# Reading a Nanobody Interface, One Mutation at a Time

The target is a DUF2442 domain-containing protein from Candidatus Accumulibacter, and the chain shown may be a single domain of it.

Target sequence: MESVVRVVPKDGYLLELWFNTGDHRLFDARPYLQKGVFTRLQNVALFKQAYVALDTVCWPGDLDIAPETLFDRSTPLQTD

The binder is a nanobody, a single-domain antibody. Its residues are numbered sequentially along the chain shown, not by an antibody numbering scheme.

Starting binder sequence: QVQLVESGGGLVQAGGSLRLSCAASGSISSFNTMGWYRQAPGKQRELVAAILRSGETFYADSVKGRFTLSRDNAKNTVYLQMNSLKPEDTAVYYCNVGSGGDYWGQGTQVTVSS

Here is the predicted structure of the unmutated complex.
């Protein structure tokens, strides 16, 4: 199972993600920010407080996105 | 409040090149990130390339080394230079500005034949 080991929030509600598998991916969070309690993350200051916990991306206020969602809905990147 | 106009698509043989342009107009002072997505028939829209306000760029693994994103801030225009095109690159390409709202262009068709 893929687990998140590092997250860096970027402008435009993007998350740069690294997984335990060595995968480096970019996740566009915007579709998820229209749903229920996740609308709070439209606040950029809160969105930028993303951190890794429980093998996934979390935010203050008990918000998280499943690691399977982060992996399946992100775009693989290559640094070179 | 923001309008995006894509251009530069077309039909090209494999190995060929195209240059896409996306011109933004309207209230663009709030826009920090611009990028390109593409959607092939029967597939989900996927990120191709993005450029942040800082100038930092990201490329999908499938296009890195072949596509180059650049931005002309004076013209509020972003360019996607597509080289070494493959049939797999066939899609409608959409420009996006991701600040504060979902602003998308109407798309431009890119078709790569062998």
């Amino acid at each position: 199972m893929e687990s998140v080991v590092r997250v860096v929030p970027k402008d435009g509600y993007l998350l740069e993600l690294w997984f335990n598998t060595g995968d480096h991916r970019l996740f566009d969070a915007r579709p998820y920010l229209q749903k229920g309690v996740f609308t709070r993350l439209q606040n950029v200051a809160l969105f930028k407080q993303a951190y890794v916990a429980l093998d996934t991306v979390c935010w203050p206020g008990d918000l998280d996105i499943a690691p399977e969602t982060l992996f399946d809905r992100s775009t693989p990147l290559q640094t070179d | 409040q923001v309008q995006l106009v894509e251009s530069g698509g077309g039909l090209v043989q494999a190995g060929g090149s195209l240059r896409l342009s996306c011109a933004a107009s309207g209230s663009i002072s709030s826009f920090n990130t611009m990028g390109w997505y593409r959607q092939a028939p029967g597939k989900q829209r996927e990120l191709v390339a993005a450029i942040l306000r800082s100038g930092e760029t990201f490329y999908a693994d499938s296009v890195k080394g072949r596509f180059t994103l650049s931005r002309d801030n004076a013209k509020n225009t972003v360019y996607l230079q597509m080289n070494s095109l493959k049939p797999e690159d066939t899609a409608v390409y959409y420009c996006n500005v991701g600040s504060g709202g979902d602003y998308w262009g109407q798309g431009t068709q890119v078709t790569v034949s062998s």

Structures and binding effects alike are computed here; nothing has been measured in a laboratory.

How does the starting design sit? In its modelled pose, CDR2 lies over a strand region of the target. Binder Phe58 is the broadest contact, touching target Lys10, Glu16, Leu26 and Leu77. Beside it, binder Leu52 rests on Lys10, and binder Glu56 forms a salt bridge with Lys10 despite having the like-charged Glu16 nearby. CDR3 faces target Arg30, which receives a hydrogen bond from binder Asn96 and a salt bridge from binder Asp102. The framework helps too: Tyr37 hydrogen-bonds to Asp28 and Arg30, Gln44 hydrogen-bonds to Arg73, and Leu47, Asp61 and Lys64 add contacts around the edge.

Each variant below is compared with the parent, meaning the best design so far. A variant that is predicted to bind better becomes the next parent.

## 1. Phe58→His with Asn96→Glu

Phe58→His and Asn96→Glu, one in CDR2 and one in CDR3: keep or toss, binding-wise? Toss; predicted binding worsens by a large margin, and the parent stays. In the parent, Phe58 covers Lys10, Glu16, Leu26 and Leu77, while Asn96 hydrogen-bonds to Arg30. The variant's pose is too uncertain to show what replaces those contacts. Histidine is smaller and more polar than phenylalanine, so it probably suits the greasy part of this patch less well. The two mutations arrive together, so their shares of the loss can't be separated.

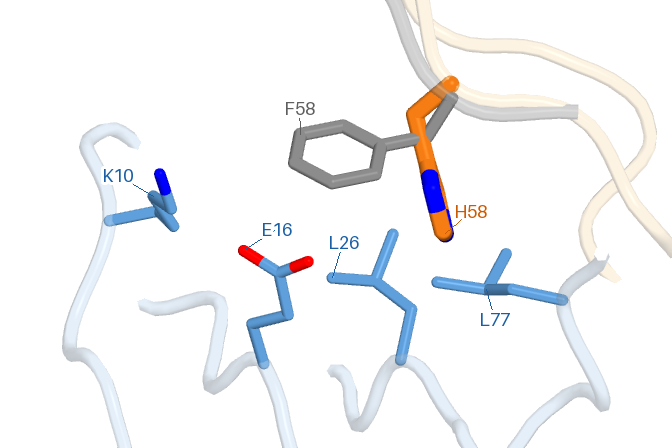
Close-up of Phe58→His, with the variant laid onto the earlier design's pose: old side chain gray, new one orange, and target residues Lys10, Glu16, Leu26 and Leu77 blue. Here and below, any dashes link polar atoms that lie close in one sampled model; the text follows the consensus of the predictions, so the two can differ.

## 2. Leu52→Gly with Tyr59→Gly

Do Leu52→Gly and Tyr59→Gly, both in CDR2, weaken binding? Yes, the prediction is a large loss, so neither is carried forward. Leu52 rests against target Lys10, and Tyr59 only grazes Leu77 and its neighbors Pro76 and Gln78. No reliable pose emerges for the variant. Glycine has no side chain to offer, so lost contact surface is a likely cause, though the pair doesn't reveal which position matters more.

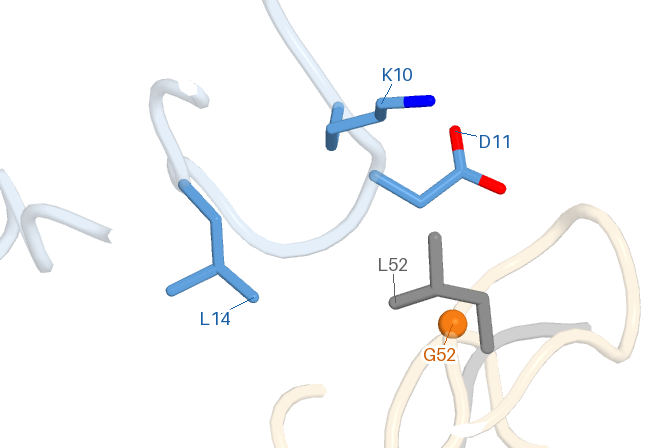
Close-up of Leu52→Gly, with the variant laid onto the earlier design's pose, near target residues Lys10, Asp11 and Leu14.

## 3. Gly98→Arg

Would Gly98→Arg, in CDR3, be a step backward for this binder? Yes, predicted binding worsens, and Gly98 stays. The parent's glycine sits lightly beside target Gly12 and Arg30. The arginine can't be placed with confidence, so its own contacts remain unknown. One plausible reason for the loss is charge: the mutation brings a second positive group close to Arg30.

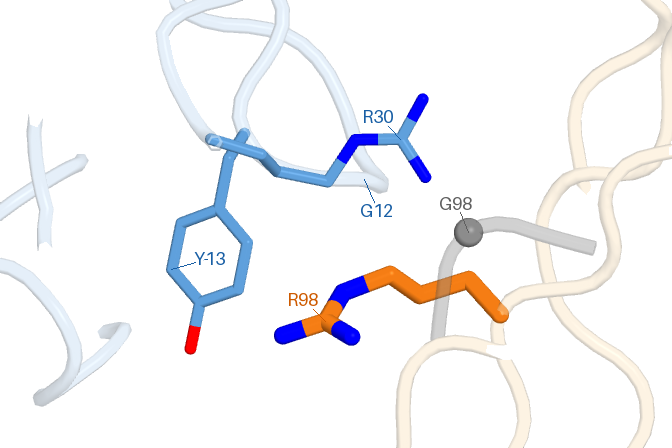
Close-up of Gly98→Arg near target residues Gly12, Tyr13 and Arg30.

## 4. Gly100→Leu

Does the Gly100→Leu variant weaken or strengthen the association of the binder with the target? It strengthens it, according to the prediction, and becomes the new parent. Gly100, in CDR3, has no steady contact with the target. Leu100 lies against target Tyr13 and Gln42, and the backbone of binder Val97 gains a hydrogen bond to Arg30. The likely benefit is a hydrophobic side chain where there was none, covering part of Tyr13.

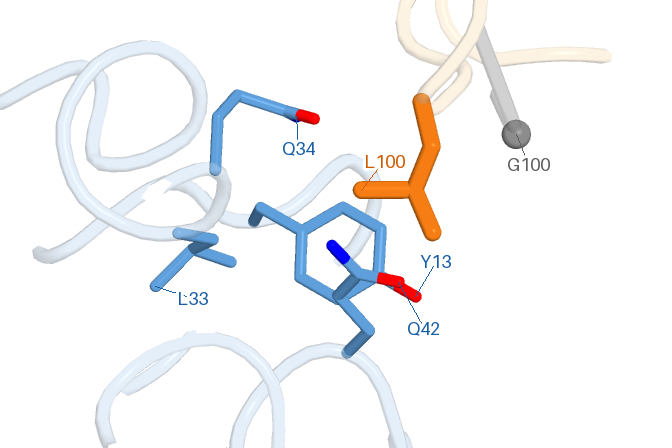
Close-up of Gly100→Leu, with the old binder laid onto the new pose, near target residues Tyr13, Leu33, Gln34 and Gln42.

## 5. Phe58→Val

Phe58→Val: keep or toss, binding-wise? Toss; the computed loss is large, and the parent keeps its phenylalanine. Phe58 still spans Lys10, Glu16, Leu26 and Leu77 in CDR2, whereas the valine variant yields no trustworthy pose. Valine is hydrophobic, so greasiness alone doesn't seem to be enough here. Its smaller size probably leaves some of that four-residue patch uncovered.

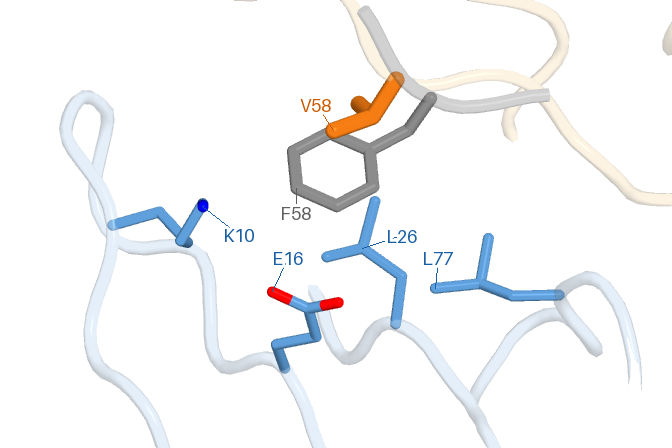
Close-up of Phe58→Val near target residues Lys10, Glu16, Leu26 and Leu77.

## 6. Arg53→Ser with Glu56→Arg

Do Arg53→Ser and Glu56→Arg, both in CDR2, weaken binding? Yes, they are predicted to, and both are dropped. Arg53 barely reaches target Asp11, while Ser53 forms a hydrogen bond to it. At position 56, the parent's glutamate pairs with Lys10 and sits near like-charged Glu16. Arginine reverses this, pairing with Glu16 and facing Lys10 with like charge. Each mutation thus gains a favorable contact, yet the total falls. The contacts don't settle why, or which mutation is responsible.

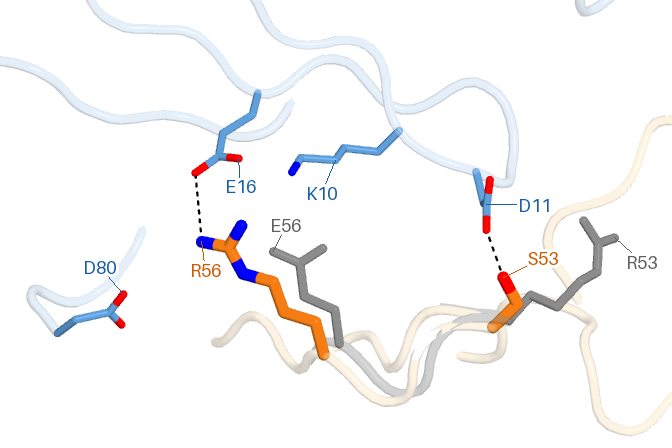
Close-up of Glu56→Arg and Arg53→Ser near target residues Lys10, Asp11, Glu16 and Asp80.

## 7. Tyr59→Ile

Would Tyr59→Ile be a step backward for this binder? No, more like standing still: predicted binding is about the same, and the parent is kept. Tyr59, at the edge of CDR2, only skims target Pro76, Leu77 and Gln78. Ile59 makes a similarly light contact, with Leu77 alone. With so little touching before or after, a small effect is what one might expect.

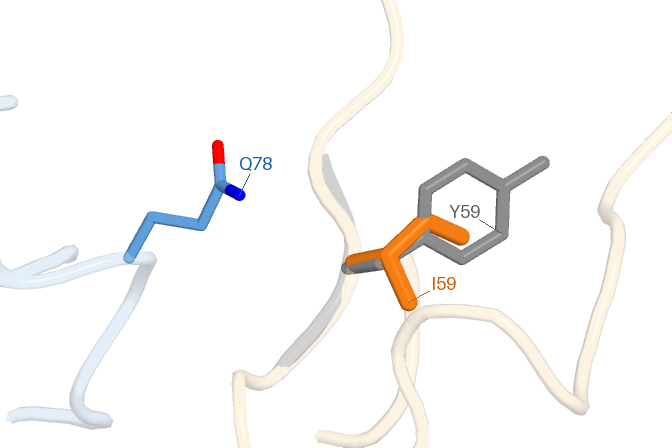
Close-up of Tyr59→Ile near target residue Gln78.

## 8. Tyr59→Leu with Asn96→Lys

Does the variant with Tyr59→Leu and Asn96→Lys weaken or strengthen the association of the binder with the target? It weakens it, with a large predicted loss, so the parent is unchanged. Tyr59 contributes only light contacts, but Asn96, in CDR3, hydrogen-bonds to target Arg30. The new pose is too unsure to read. Lysine would put positive charge near positively charged Arg30, which may well hurt, but the pairing prevents a firm assignment.

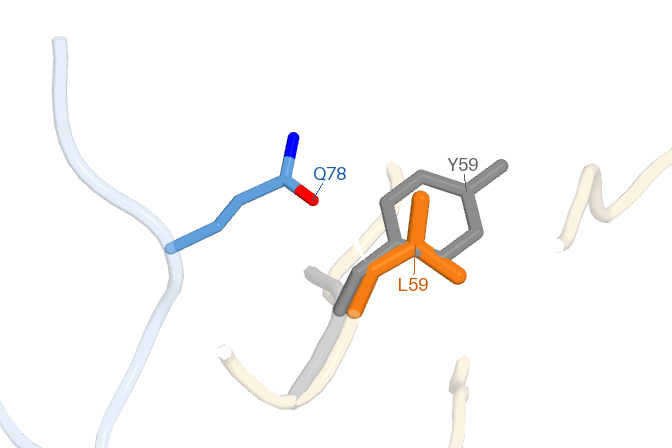
Close-up of Tyr59→Leu, with the variant laid onto the earlier design's pose, near target residue Gln78.

## 9. Arg53→Lys with Ser54→Asp

Arg53→Lys and Ser54→Asp, neighbors in CDR2: keep or toss, binding-wise? Keep; binding is predicted to improve, and both mutations enter the parent. Arg53 only brushes target Asp11, while Lys53 settles against it more fully. Position 54 has no steady target contact as either serine or aspartate. Lysine and arginine are both positive, so opposite charge suits Asp11 either way and can't by itself explain the gain. Nor can the gain be divided between the two mutations.

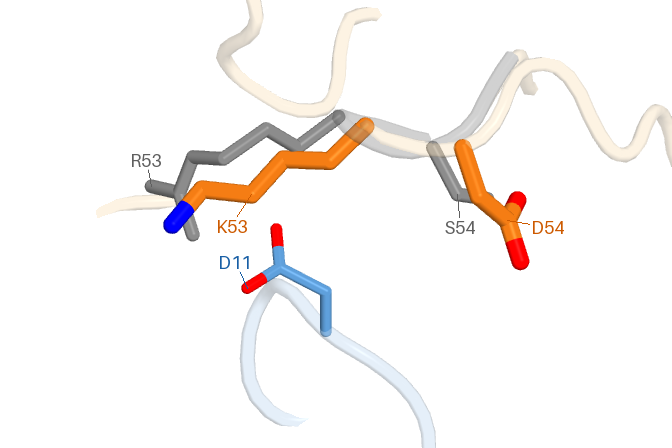
Close-up of Arg53→Lys and Ser54→Asp near target residue Asp11.

## 10. Phe58→Leu with Leu100→Gly

Do Phe58→Leu and Leu100→Gly weaken binding? Yes, by a large predicted margin, and the parent retains both original residues. Leu58 touches only target Leu26, giving up Lys10, Glu16 and Leu77. Gly100 loses the contacts with Tyr13 and Gln42. Elsewhere, Lys53 lets go of Asp11, Asp61 of Leu77, and the Val97 backbone of its hydrogen bond to Arg30. Less hydrophobic surface in both loops is a reasonable explanation, with the individual shares unknown.

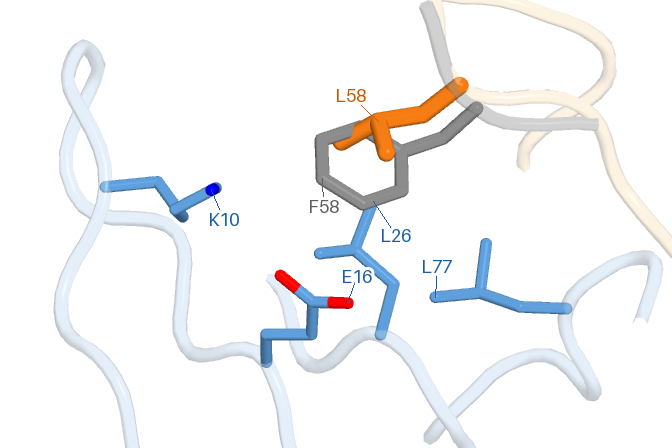
Close-up of Phe58→Leu near target residues Lys10, Glu16, Leu26 and Leu77.

## 11. Gly98→Leu

Would Gly98→Leu be a step backward for this binder? No, a step forward: binding is predicted to improve, and Leu98 joins the parent. Where Gly98 lightly meets target Gly12 and Arg30, Leu98 lies firmly against both and adds Leu14. There is a price, since framework Gln44 loses its hydrogen bond to Arg73 and Leu47 its contact with Thr75. The new hydrophobic contact with Leu14 probably helps outweigh those losses.

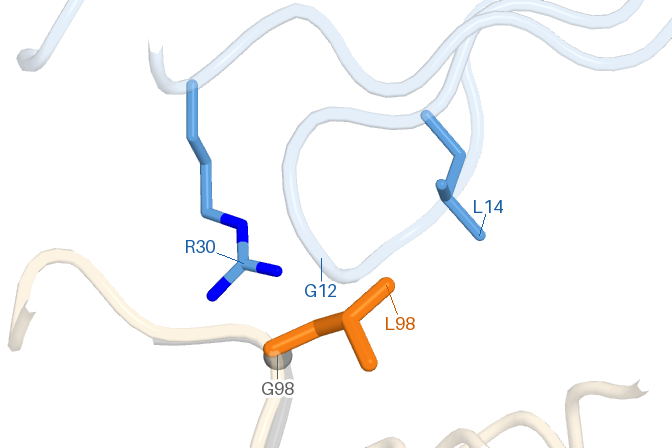
Close-up of Gly98→Leu near target residues Gly12, Leu14 and Arg30.

## 12. Leu98→Thr

Does the Leu98→Thr variant weaken or strengthen the association of the binder with the target? It weakens it, by prediction, and Leu98 remains. Thr98 still touches target Gly12 and Arg30 but no longer reaches Leu14. Framework Leu47 regains Thr75, which isn't enough to compensate. Threonine is smaller and more polar than leucine, a likely handicap beside Leu14.

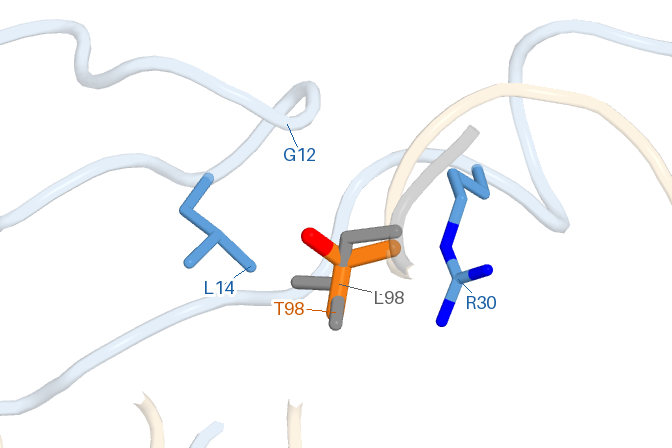
Close-up of Leu98→Thr near target residues Gly12, Leu14 and Arg30.

## 13. Phe58→Gln with Ser99→Arg

Phe58→Gln and Ser99→Arg: keep or toss, binding-wise? Toss; the predicted loss is large, and the parent stands. Phe58 holds its four-residue patch in CDR2, while the backbone of Ser99, in CDR3, hydrogen-bonds to target Arg30. Neither new residue can be placed reliably. Polar glutamine is a poor match for Leu26 and Leu77, and Arg99 may add unwelcome positive charge near Arg30. How much each contributes stays open.

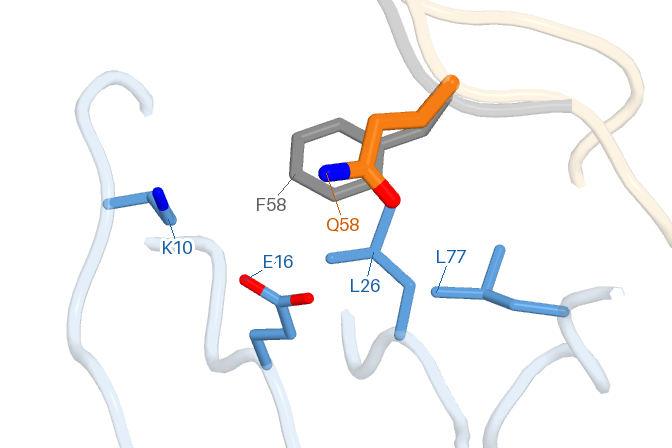
Close-up of Phe58→Gln, with the variant laid onto the earlier design's pose, near target residues Lys10, Glu16, Leu26 and Leu77.

## 14. Gly101→Thr

Does Gly101→Thr, in CDR3, weaken binding? No, predicted binding looks unaffected, and the parent keeps its glycine. Position 101 has no steady contact with the target before or after the mutation. The one recorded change is elsewhere: framework Gln44 recovers a hydrogen bond to target Arg73, without a visible benefit overall. A residue that doesn't touch the target plausibly has little direct influence.

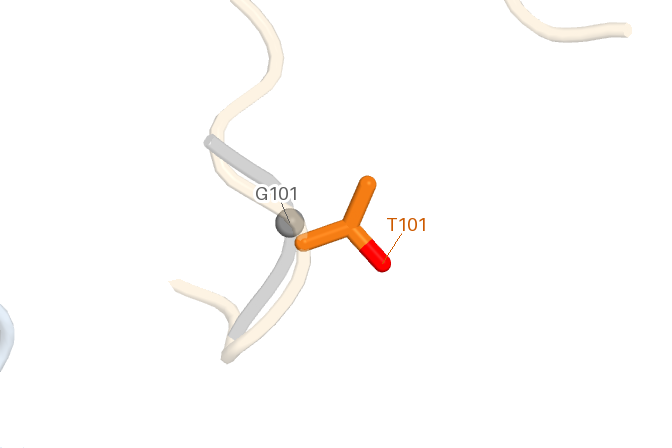
Close-up of Gly101→Thr, where no target residue is close enough to be drawn.

## 15. Phe58→Leu

Would Phe58→Leu, this time alone, be a step backward for this binder? Yes, predicted binding worsens, and Phe58 stays. Leu58 keeps Leu26 but loses Lys10, Glu16 and Leu77, and binder Asp61 also loses its contact with Leu77. A new backbone-to-backbone hydrogen bond between binder Tyr59 and target Gln78 doesn't make up the difference. Leucine is hydrophobic but lacks the broad aromatic ring, which probably explains the reduced coverage.

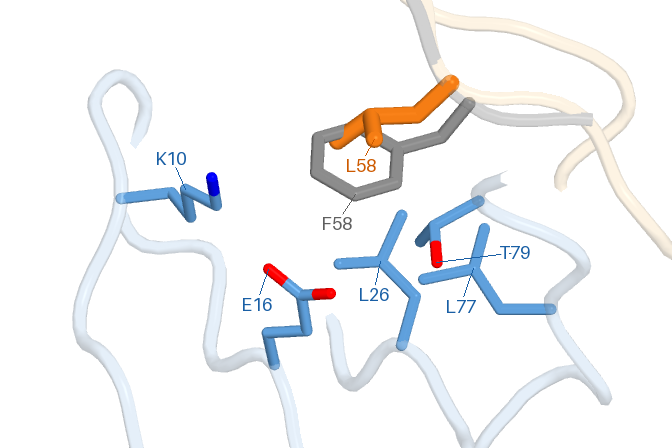
Close-up of Phe58→Leu near target residues Lys10, Glu16, Leu26, Leu77 and Thr79.

## 16. Phe58→Pro

Does the Phe58→Pro variant weaken or strengthen the association of the binder with the target? The model says it weakens it, so the parent is unchanged. Pro58 touches Leu26 and misses Lys10, Glu16 and Leu77. Proline is compact and nonaromatic, so it probably can't cover the patch that phenylalanine does.

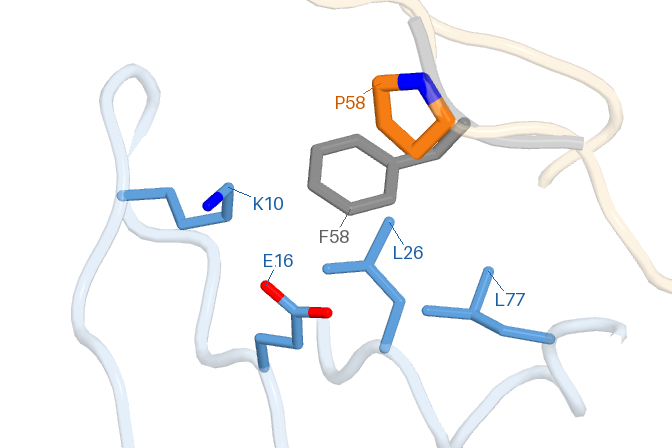
Close-up of Phe58→Pro near target residues Lys10, Glu16, Leu26 and Leu77.

## 17. Glu56→Arg

Glu56→Arg, now on its own: keep or toss, binding-wise? Toss; predicted binding worsens by a large margin. Glu56 pairs with target Lys10 and tolerates nearby Glu16. Arg56 swaps the roles, pairing with Glu16 while its charge opposes that of Lys10. Counting charges alone makes this look like an even trade, so the contacts don't fully explain the size of the loss.

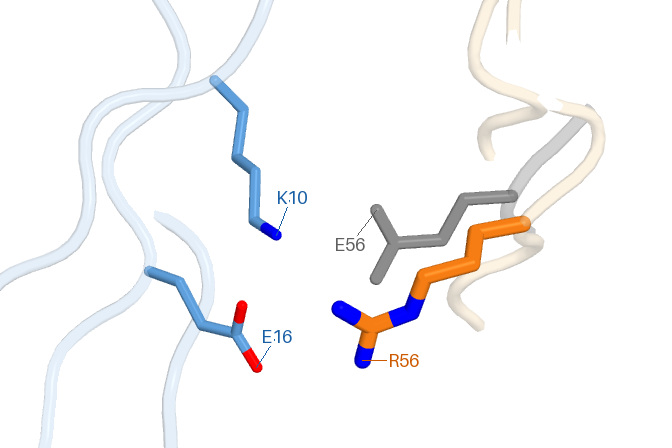
Close-up of Glu56→Arg near target residues Lys10 and Glu16.

## The best design

The best design overall is the parent that took shape with Gly98→Leu. It carries Arg53→Lys, Ser54→Asp, Gly98→Leu and Gly100→Leu, and it is predicted to bind far better than the starting design, through a confidently modelled interface.

Final binder sequence: QVQLVESGGGLVQAGGSLRLSCAASGSISSFNTMGWYRQAPGKQRELVAAILKDGETFYADSVKGRFTLSRDNAKNTVYLQMNSLKPEDTAVYYCNVLSLGDYWGQGTQVTVSS

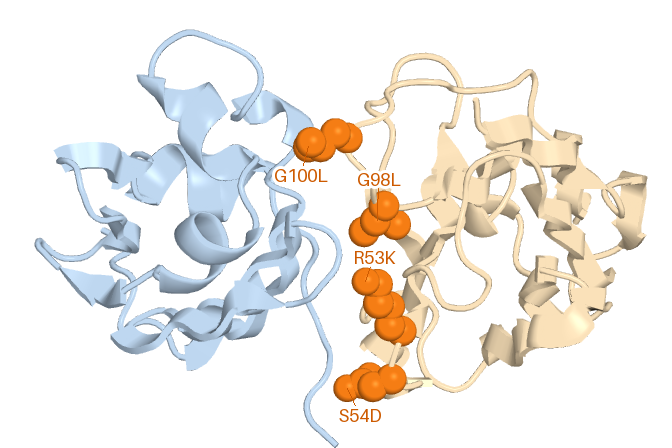
The whole final complex, with the target pale blue, the binder pale orange, and the side chains that differ from the start shown as orange spheres.

## What this target wants from a binder

The predictions favor a large aromatic side chain at binder position 58, over target Lys10, Glu16, Leu26 and Leu77. Valine, leucine and proline each lose ground there on their own; histidine and glutamine also appear in losing variants, but only alongside other mutations.

In CDR3, the predictions favor leucine at positions 98 and 100, near Leu14 and Tyr13 respectively. At 98, threonine falls short of leucine, and arginine does worse than the original glycine. Around Arg30, it seems wise to keep Asn96 and the backbone hydrogen bonds from 97 and 99, and to avoid extra positive charge. That caution is clearest at 98, since Lys96 and Arg99 were tried only in company.

Position 56 favors a negative side chain facing Lys10; arginine there is costly even alone. Lysine at 53, beside Asp11, belongs to a predicted improvement shared with Asp54, so its own value is unproven. Leucine at 52 looks worth keeping for its contact with Lys10, though it was tested only together with position 59.

Positions 59 and 101 seem more forgiving, as isoleucine at 59 and threonine at 101 change little. The predictions therefore favor spending mutations where a side chain can reach the target, matching hydrophobic to hydrophobic and charge to opposite charge, and remembering that a new contact doesn't guarantee better binding.